# Shaping an antibody interface against a Lactobacillus VRR-NUC protein

The starting design is an antibody Fv set against a VRR-NUC domain-containing protein from Lactobacillus. All structures and binding outcomes here come from computer prediction, not measurement.

Target sequence: MQKKIQLALSKHQCTVFRANVGKIRLPDGRFFSTGLPKGFSDLFGFRWTDGKVFFIEVKRADGKARAEQTTFHKMLQSHNIIHGIARTVNDALMIIDGGLVGYGY

Starting design: VH: QVQLQESGPGLVKPSETLSLTCTVSGYSITNEDKWNWIRQPFGKGLEWMGYIFYNGNTNFNPSLKNRVTISRDTSKNQFSLKLSSVTAADTAVYYCARLNYKLYFDYWGQGTTVTVSS VL: DIQMTQSPSSLSASVGDRVTITCRASQDVFDVLNWYQQKPGKAPKLLIYYAKDLYSGVPSRFSGSGSGTDYTFTISSLQPEDIATYFCQQSLSYPLTFGGGTKLEIK

Structure prediction before any mutation:
């Protein structure tokens, strides 16, 4: 679903990136941090028409937000940042085109 | 209830500029919807011409080769189409329509026929 | 640009018949595809959105299906008031594009 959403968004007057979150174990046993906090959304980017940023958390039909994702959502909500939970391509498009804040939380 | 109504001259001479206005009632054009012009030549399909967005930004069909301008007057809750250098091929019914955030056209004007003739 | 190829271009059927119209997109439209009805002299009216969702107030004999590039619109039991031109429309990518239409007539 995430790859399908990302591909659809790339065709829809916006720029979208996939976020890598957490630490990666290097072959020598050390860790490399990505610098993004736990709970950071799966996809993020900006709308071309007005430059507004968006954050999309991708969930299965029965998926629920984890505590870290709820914390990240509250931060986004407090600044009126476009964001929400998408379970389908349709959800993601509605969040972005509608400028929805906190959709699905 | 949202209502859209096209107005403007029904006859335009070749090489002149076609100018139409859509008046919107029951809903503000400054909300986050896209306000579109769509035309239909007689006996043919529909052609999307362009939109104006809530912030005034526009997007036009490249097939119209920069002949299209869409503007708005938020104080009158109106948006307008100008199509320059018209020919007989521009004879059509012209519709204004709202594309909502769910990406469908839910409200249309009744359409206005514009004939390009000498 | 995403081209929408609709078939057939015209169709005659009897009241009570099942009617099927197809729409093919030149590339995946991710179900962001709508169906409209246009009666002579009138503006189009939305019937189906997101490929299969019935718009408010639309009779249940109308339905949509399909995915990817191939989409189908169905009238389960044709009624006299269904005489119209039907067309599909994609909203994934700009320019927004419409199918060429299917003129539906009653025998």

Numbering runs sequentially along each chain. Antibody residues are marked heavy or light; the rest belong to the target.

Light F30 and L92 lie against the target helix bearing A8 and K11, while heavy CDR-H3 covers helical L93, M94, D97 and G98. Heavy CDR-H2 meets the loop around T49, and heavy E32 and K34 form salt bridges. Each mutant is compared with the baseline, the best design so far.

## 1. Does heavy L103->Y with light V32->L make a better, worse or equivalent binder?

A far worse one, by prediction. Heavy L103 rests against H12, L93 and D97. Tyrosine leaves H12 and hydrogen-bonds to the M94 backbone, while heavy K34 loses its salt bridge to D97. Light 32 touches L93 either way. Extra bulk may crowd this patch, though neither mutation is tested alone.

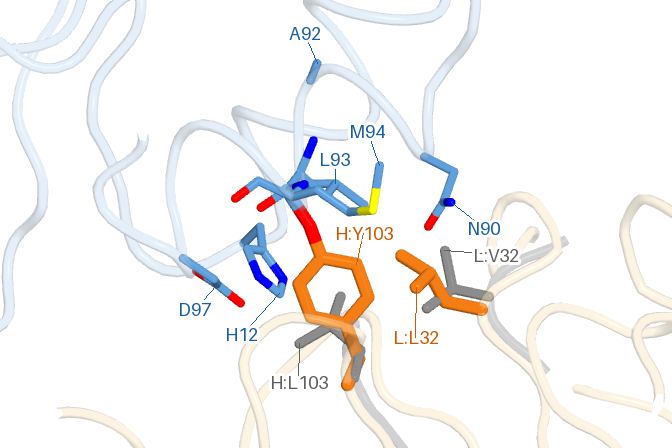
Heavy L103->Y and light V32->L near H12, L93, M94 and D97, with old side chains gray, new ones orange and target residues blue. In every panel, a dashed line is a polar contact in that particular model; the text counts only contacts that most of the models share.

## 2. Briefly, what does light Y94->I do to binding?

It improves predicted binding and becomes the baseline. Isoleucine keeps this CDR-L3 position against Q13 and adds a backbone hydrogen bond to it. The smaller side chain may let the loop settle closer, although heavy E32 loses its salt bridge to K52 and heavy Y51 its bond to Q13.

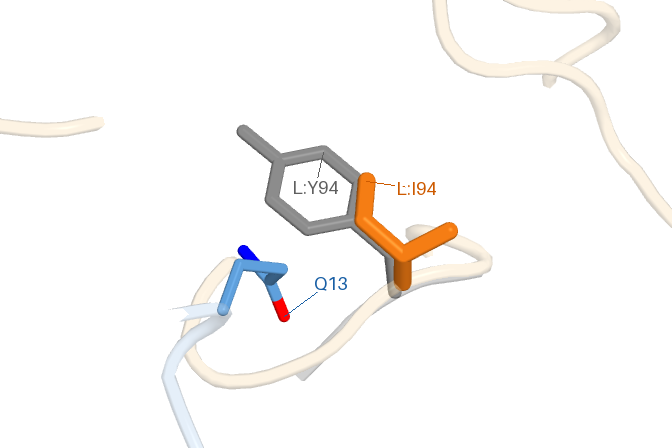
Light Y94->I beside Q13.

## 3. Is heavy L103->T beneficial, detrimental or neutral?

About neutral in the model, so leucine stays. Threonine gives up H12 and L93 and only grazes D97. New contacts, heavy E32 with G98 and light V32 with L93, may compensate.

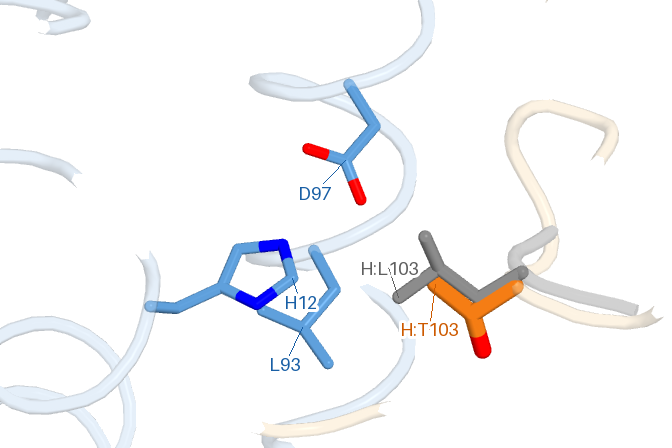
Heavy L103->T near H12, L93 and D97.

## 4. Would a mutant with heavy Y54->R and light Y50->N lose its grip?

No, its predicted grip tightens, and both mutations carry forward. Heavy 54 trades a hydrogen bond to D50 for a positive charge near R47 and K52, normally unfavorable. Light 50 still touches N90 but loses its bond to that backbone. Heavy E32 gains contact with G98 and heavy F53 with D50, yet the contacts do not clearly explain the improvement.

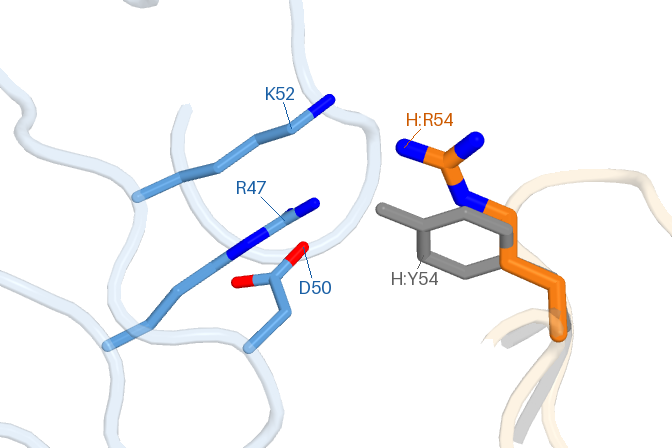
Heavy Y54->R near R47, D50 and K52.

## 5. How do heavy E32->P, N57->E and Y101->G affect the bound state?

The modelled complex is greatly destabilised. Proline forfeits the R47 salt bridge, and glycine removes the ring covering M94, D97 and G98. Glutamate replaces a hydrogen bond to the T49 backbone with packing, bringing negative charge near D50. Heavy F53 and N55 also lose T49. Any of these could contribute.

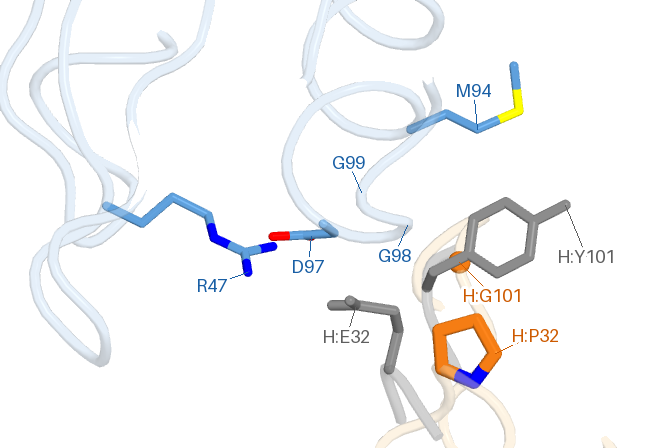
Heavy Y101->G and E32->P near R47, M94, D97 and G98.

## 6. Would I regret ordering heavy N57->Y, N59->E and Y101->F?

No, predicted binding improves, and all three enter the baseline. Tyrosine at heavy 57 exchanges the T49 backbone bond for packing against W48 and T49, a surface suited to an aromatic ring. Heavy 59, previously without steady contact, now brushes W48, and heavy F101 keeps the old tyrosine's contacts. Heavy Y51 regains its bond to Q13 as light I94 loses its own. This mutant alone cannot apportion the credit.

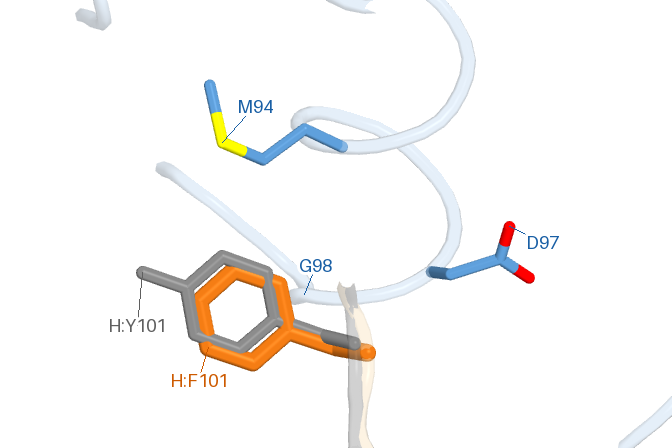
Heavy Y101->F against M94, D97 and G98.

## 7. Better, worse or equivalent: heavy F53->L with light L92->N?

Far worse in the prediction, and the antibody shifts position. Heavy 53 leaves T49 for M94 and L100. Light 92 abandons A8, K11 and its backbone bond to H12, only skimming M1, T88 and N90. The original hydrophobic pair may help fix the orientation.

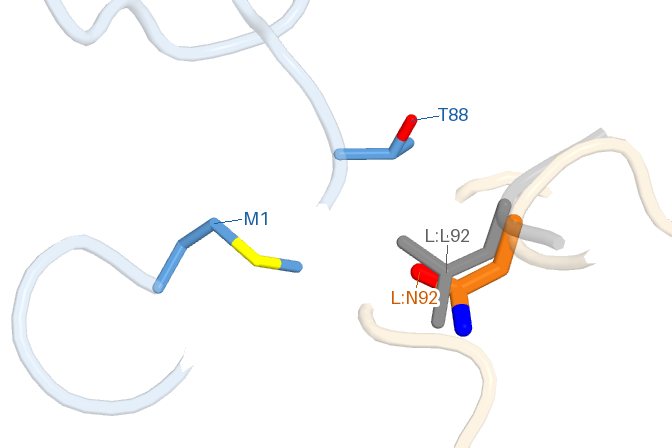
Light L92->N near M1 and T88, with the old binder laid onto the new pose.

## 8. In short, how does heavy Y57->S change binding?

It impairs predicted binding. Serine hydrogen-bonds to the T49 backbone, as asparagine did, but loses the ring's packing on W48 and T49. The Q13 bond passes from heavy Y51 back to light I94. This single mutation suggests that tyrosine's broad contact is worth more here than a small polar residue's bond.

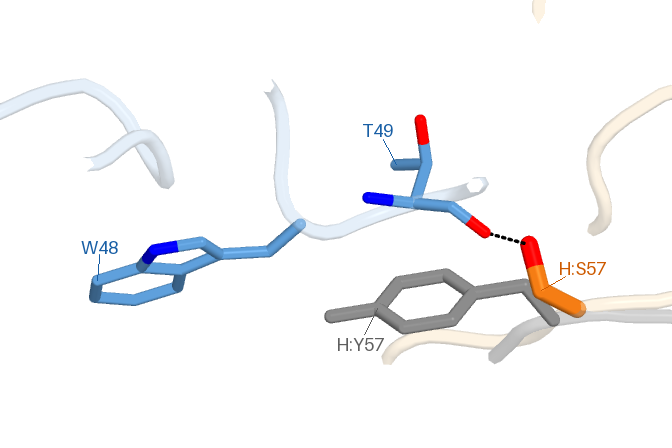
Heavy Y57->S beside W48 and T49.

## 9. Which label fits heavy Y57->F, heavy L103->I and light Q27->F: beneficial, detrimental or neutral?

Detrimental, as computed. Both heavy replacements keep their partners, W48 and T49 for position 57, H12 and L93 for 103. Light 27 swaps its hydrogen bond to K11 for packing, and heavy Y51 loses its bond to Q13. The missing polar contacts are a plausible cause.

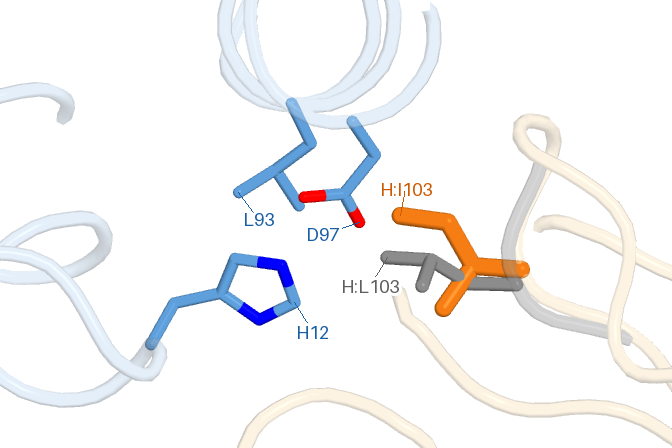
Heavy L103->I near H12, L93 and D97.

## 10. Would heavy F101->Y, light F30->R and light I94->V loosen the grip?

Yes, the predicted grip is far weaker, and the model finds no reliable placement. New contacts therefore cannot be read. Light F30 had nestled among K4, L7, A8, K11 and V89, where arginine would bring positive charge to a hydrophobic patch flanked by lysines. That makes it a suspect, though the changes facing M94 and Q13 accompany it.

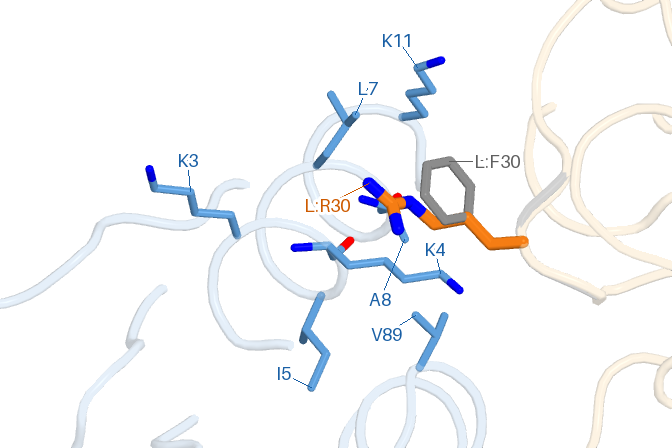
Light F30->R near K4, L7, A8, K11 and V89, with the mutant laid onto the earlier design's pose.

## 11. What happens to the bound state with heavy Y57->R, light N50->Y and light I94->Y?

It is predicted to be destabilised. Arginine keeps T49 but replaces packing on W48 with a bond to its backbone. The restored light tyrosines still touch N90 and Q13, and heavy E59 gains a bond to Q13. The decline fits the earlier preferences for heavy Y57 and light I94, without separating them.

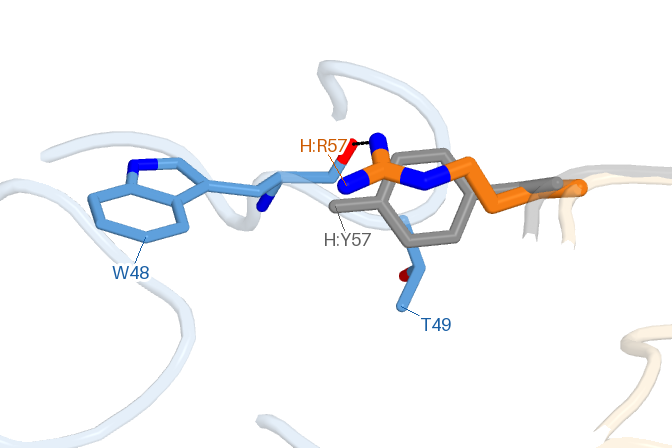
Heavy Y57->R beside W48 and T49.

## 12. Are heavy R54->Y, heavy F101->Q and light S91->H an order I would regret?

Probably, as predicted binding gets far worse. Glutamine bonds to the G98 backbone but uncovers M94 and D97, and heavy K102 also loses M94. Heavy 54 recovers its D50 bond, while light 91 still only grazes H12. Losing aromatic cover over the methionine is a likely contributor.

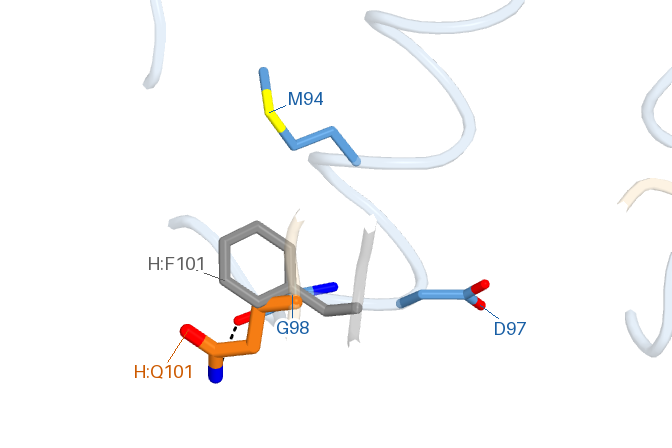
Heavy F101->Q near M94, D97 and G98.

## 13. Do heavy R54->S, Y57->D and E59->V give a better, worse or equivalent binder?

A much worse one in the model. Serine makes no lasting contact, valine drifts from W48 to skim T49, and heavy N55 loses its T49 backbone bond. Aspartate surrenders the ring's packing and sits near the similarly charged D50. CDR-H2 appears to lose much of its hold on this loop.

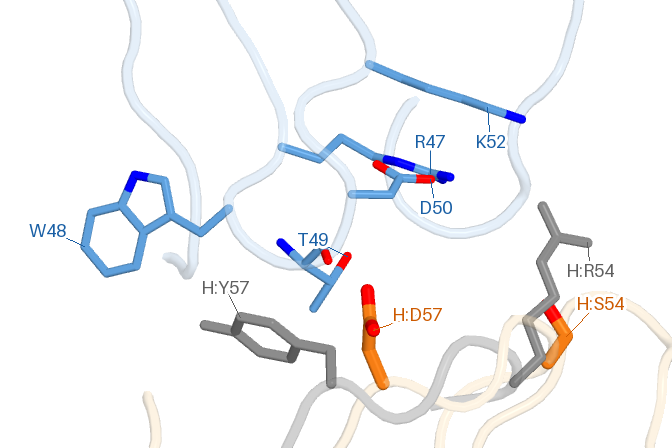
Heavy Y57->D and R54->S near R47, W48, T49, D50 and K52.

## 14. Briefly, what does heavy F101->Y alone do to binding?

It has little predicted effect, so phenylalanine stays. Either ring covers M94, D97 and G98, and the hydroxyl seems unimportant. This points to heavy 57 and 59 for the gain in mutant 6, and to the light mutations for the loss in mutant 10.

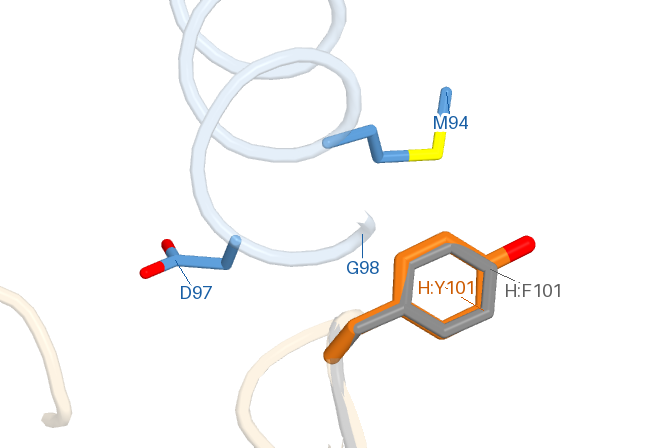
Heavy F101->Y against M94, D97 and G98.

## 15. Are heavy E32->K, F53->Q and Y57->I beneficial, detrimental or neutral?

Strongly detrimental, by prediction. Lysine keeps G98 but cannot pair with the positive R47. Glutamine retains little contact with T49, and isoleucine touches T49 and D50 without reaching W48. Charge pairing and aromatic packing disappear together, so their costs cannot be separated.

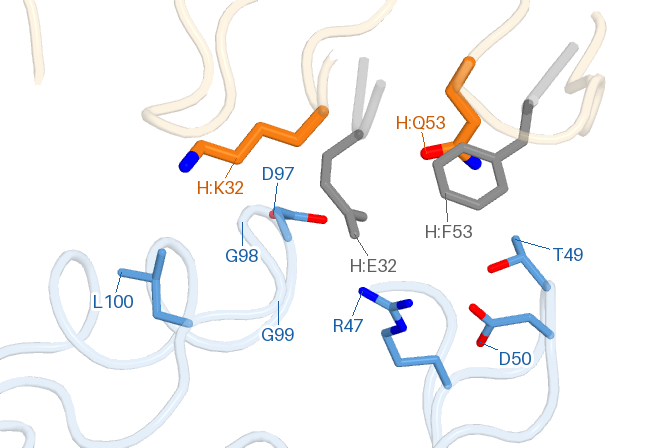
Heavy E32->K and F53->Q near R47, T49, D50 and G98.

## 16. Would heavy F53->R with light S91->Q weaken the hold on the target?

Yes, the predicted hold loosens greatly. Arginine keeps T49 and bonds to the D97 backbone, but brings positive charge near R47. Heavy Y57 loses W48 and heavy Y51 its Q13 bond, while light 91 remains marginal at H12. Repulsion and a disturbed CDR-H2 may be responsible.

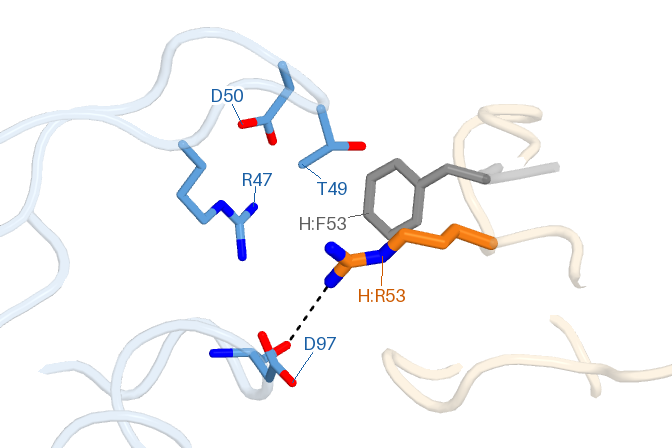
Heavy F53->R near R47, T49, D50 and D97.

## The resulting design

Mutant 6 is the best overall, with a confidently modelled interface and far better predicted binding than the start. It carries heavy Y54->R, N57->Y, N59->E and Y101->F, plus light Y50->N and Y94->I.

Final design: VH: QVQLQESGPGLVKPSETLSLTCTVSGYSITNEDKWNWIRQPFGKGLEWMGYIFRNGYTEFNPSLKNRVTISRDTSKNQFSLKLSSVTAADTAVYYCARLNFKLYFDYWGQGTTVTVSS VL: DIQMTQSPSSLSASVGDRVTITCRASQDVFDVLNWYQQKPGKAPKLLIYNAKDLYSGVPSRFSGSGSGTDYTFTISSLQPEDIATYFCQQSLSIPLTFGGGTKLEIK

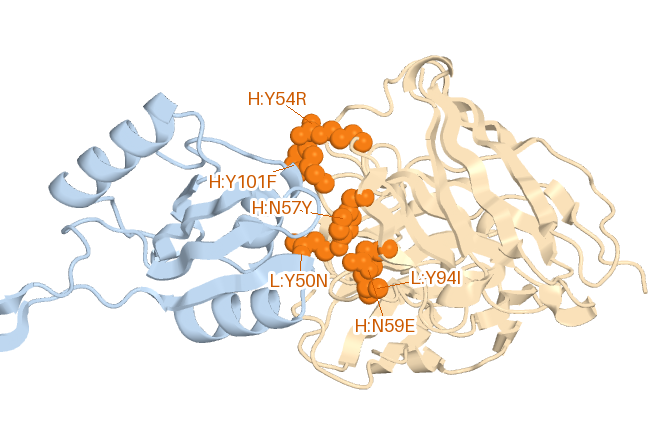
The whole final complex, with the target pale blue, the binder pale orange and side chains that differ from the start as orange spheres.

## What does this target want from a binder?

The predictions favor aromatic cover: heavy Y57 on W48 and T49, heavy F53 on T49, phenylalanine or tyrosine at heavy 101 over M94, and light F30 beside L7 and V89. They also favor hydrophobic light L92 against A8 and K11, and isoleucine over tyrosine at light 94. Heavy 103 accepts leucine or the smaller threonine.

Around this packing, the favored design keeps salt bridges from heavy E32 to R47 and heavy K34 to D97, plus hydrogen bonds from light Q27 to K11 and heavy N55 to T49. Heavy R54 and light N50 are supported only as a pair.

The predictions discourage trading the rings for small, polar or charged residues, even when a hydrogen bond results. Acids at heavy 57, positive charges at heavy 32, heavy 53 or light 30, and tyrosine at heavy 103 all appear in much poorer mutants, though always alongside other mutations.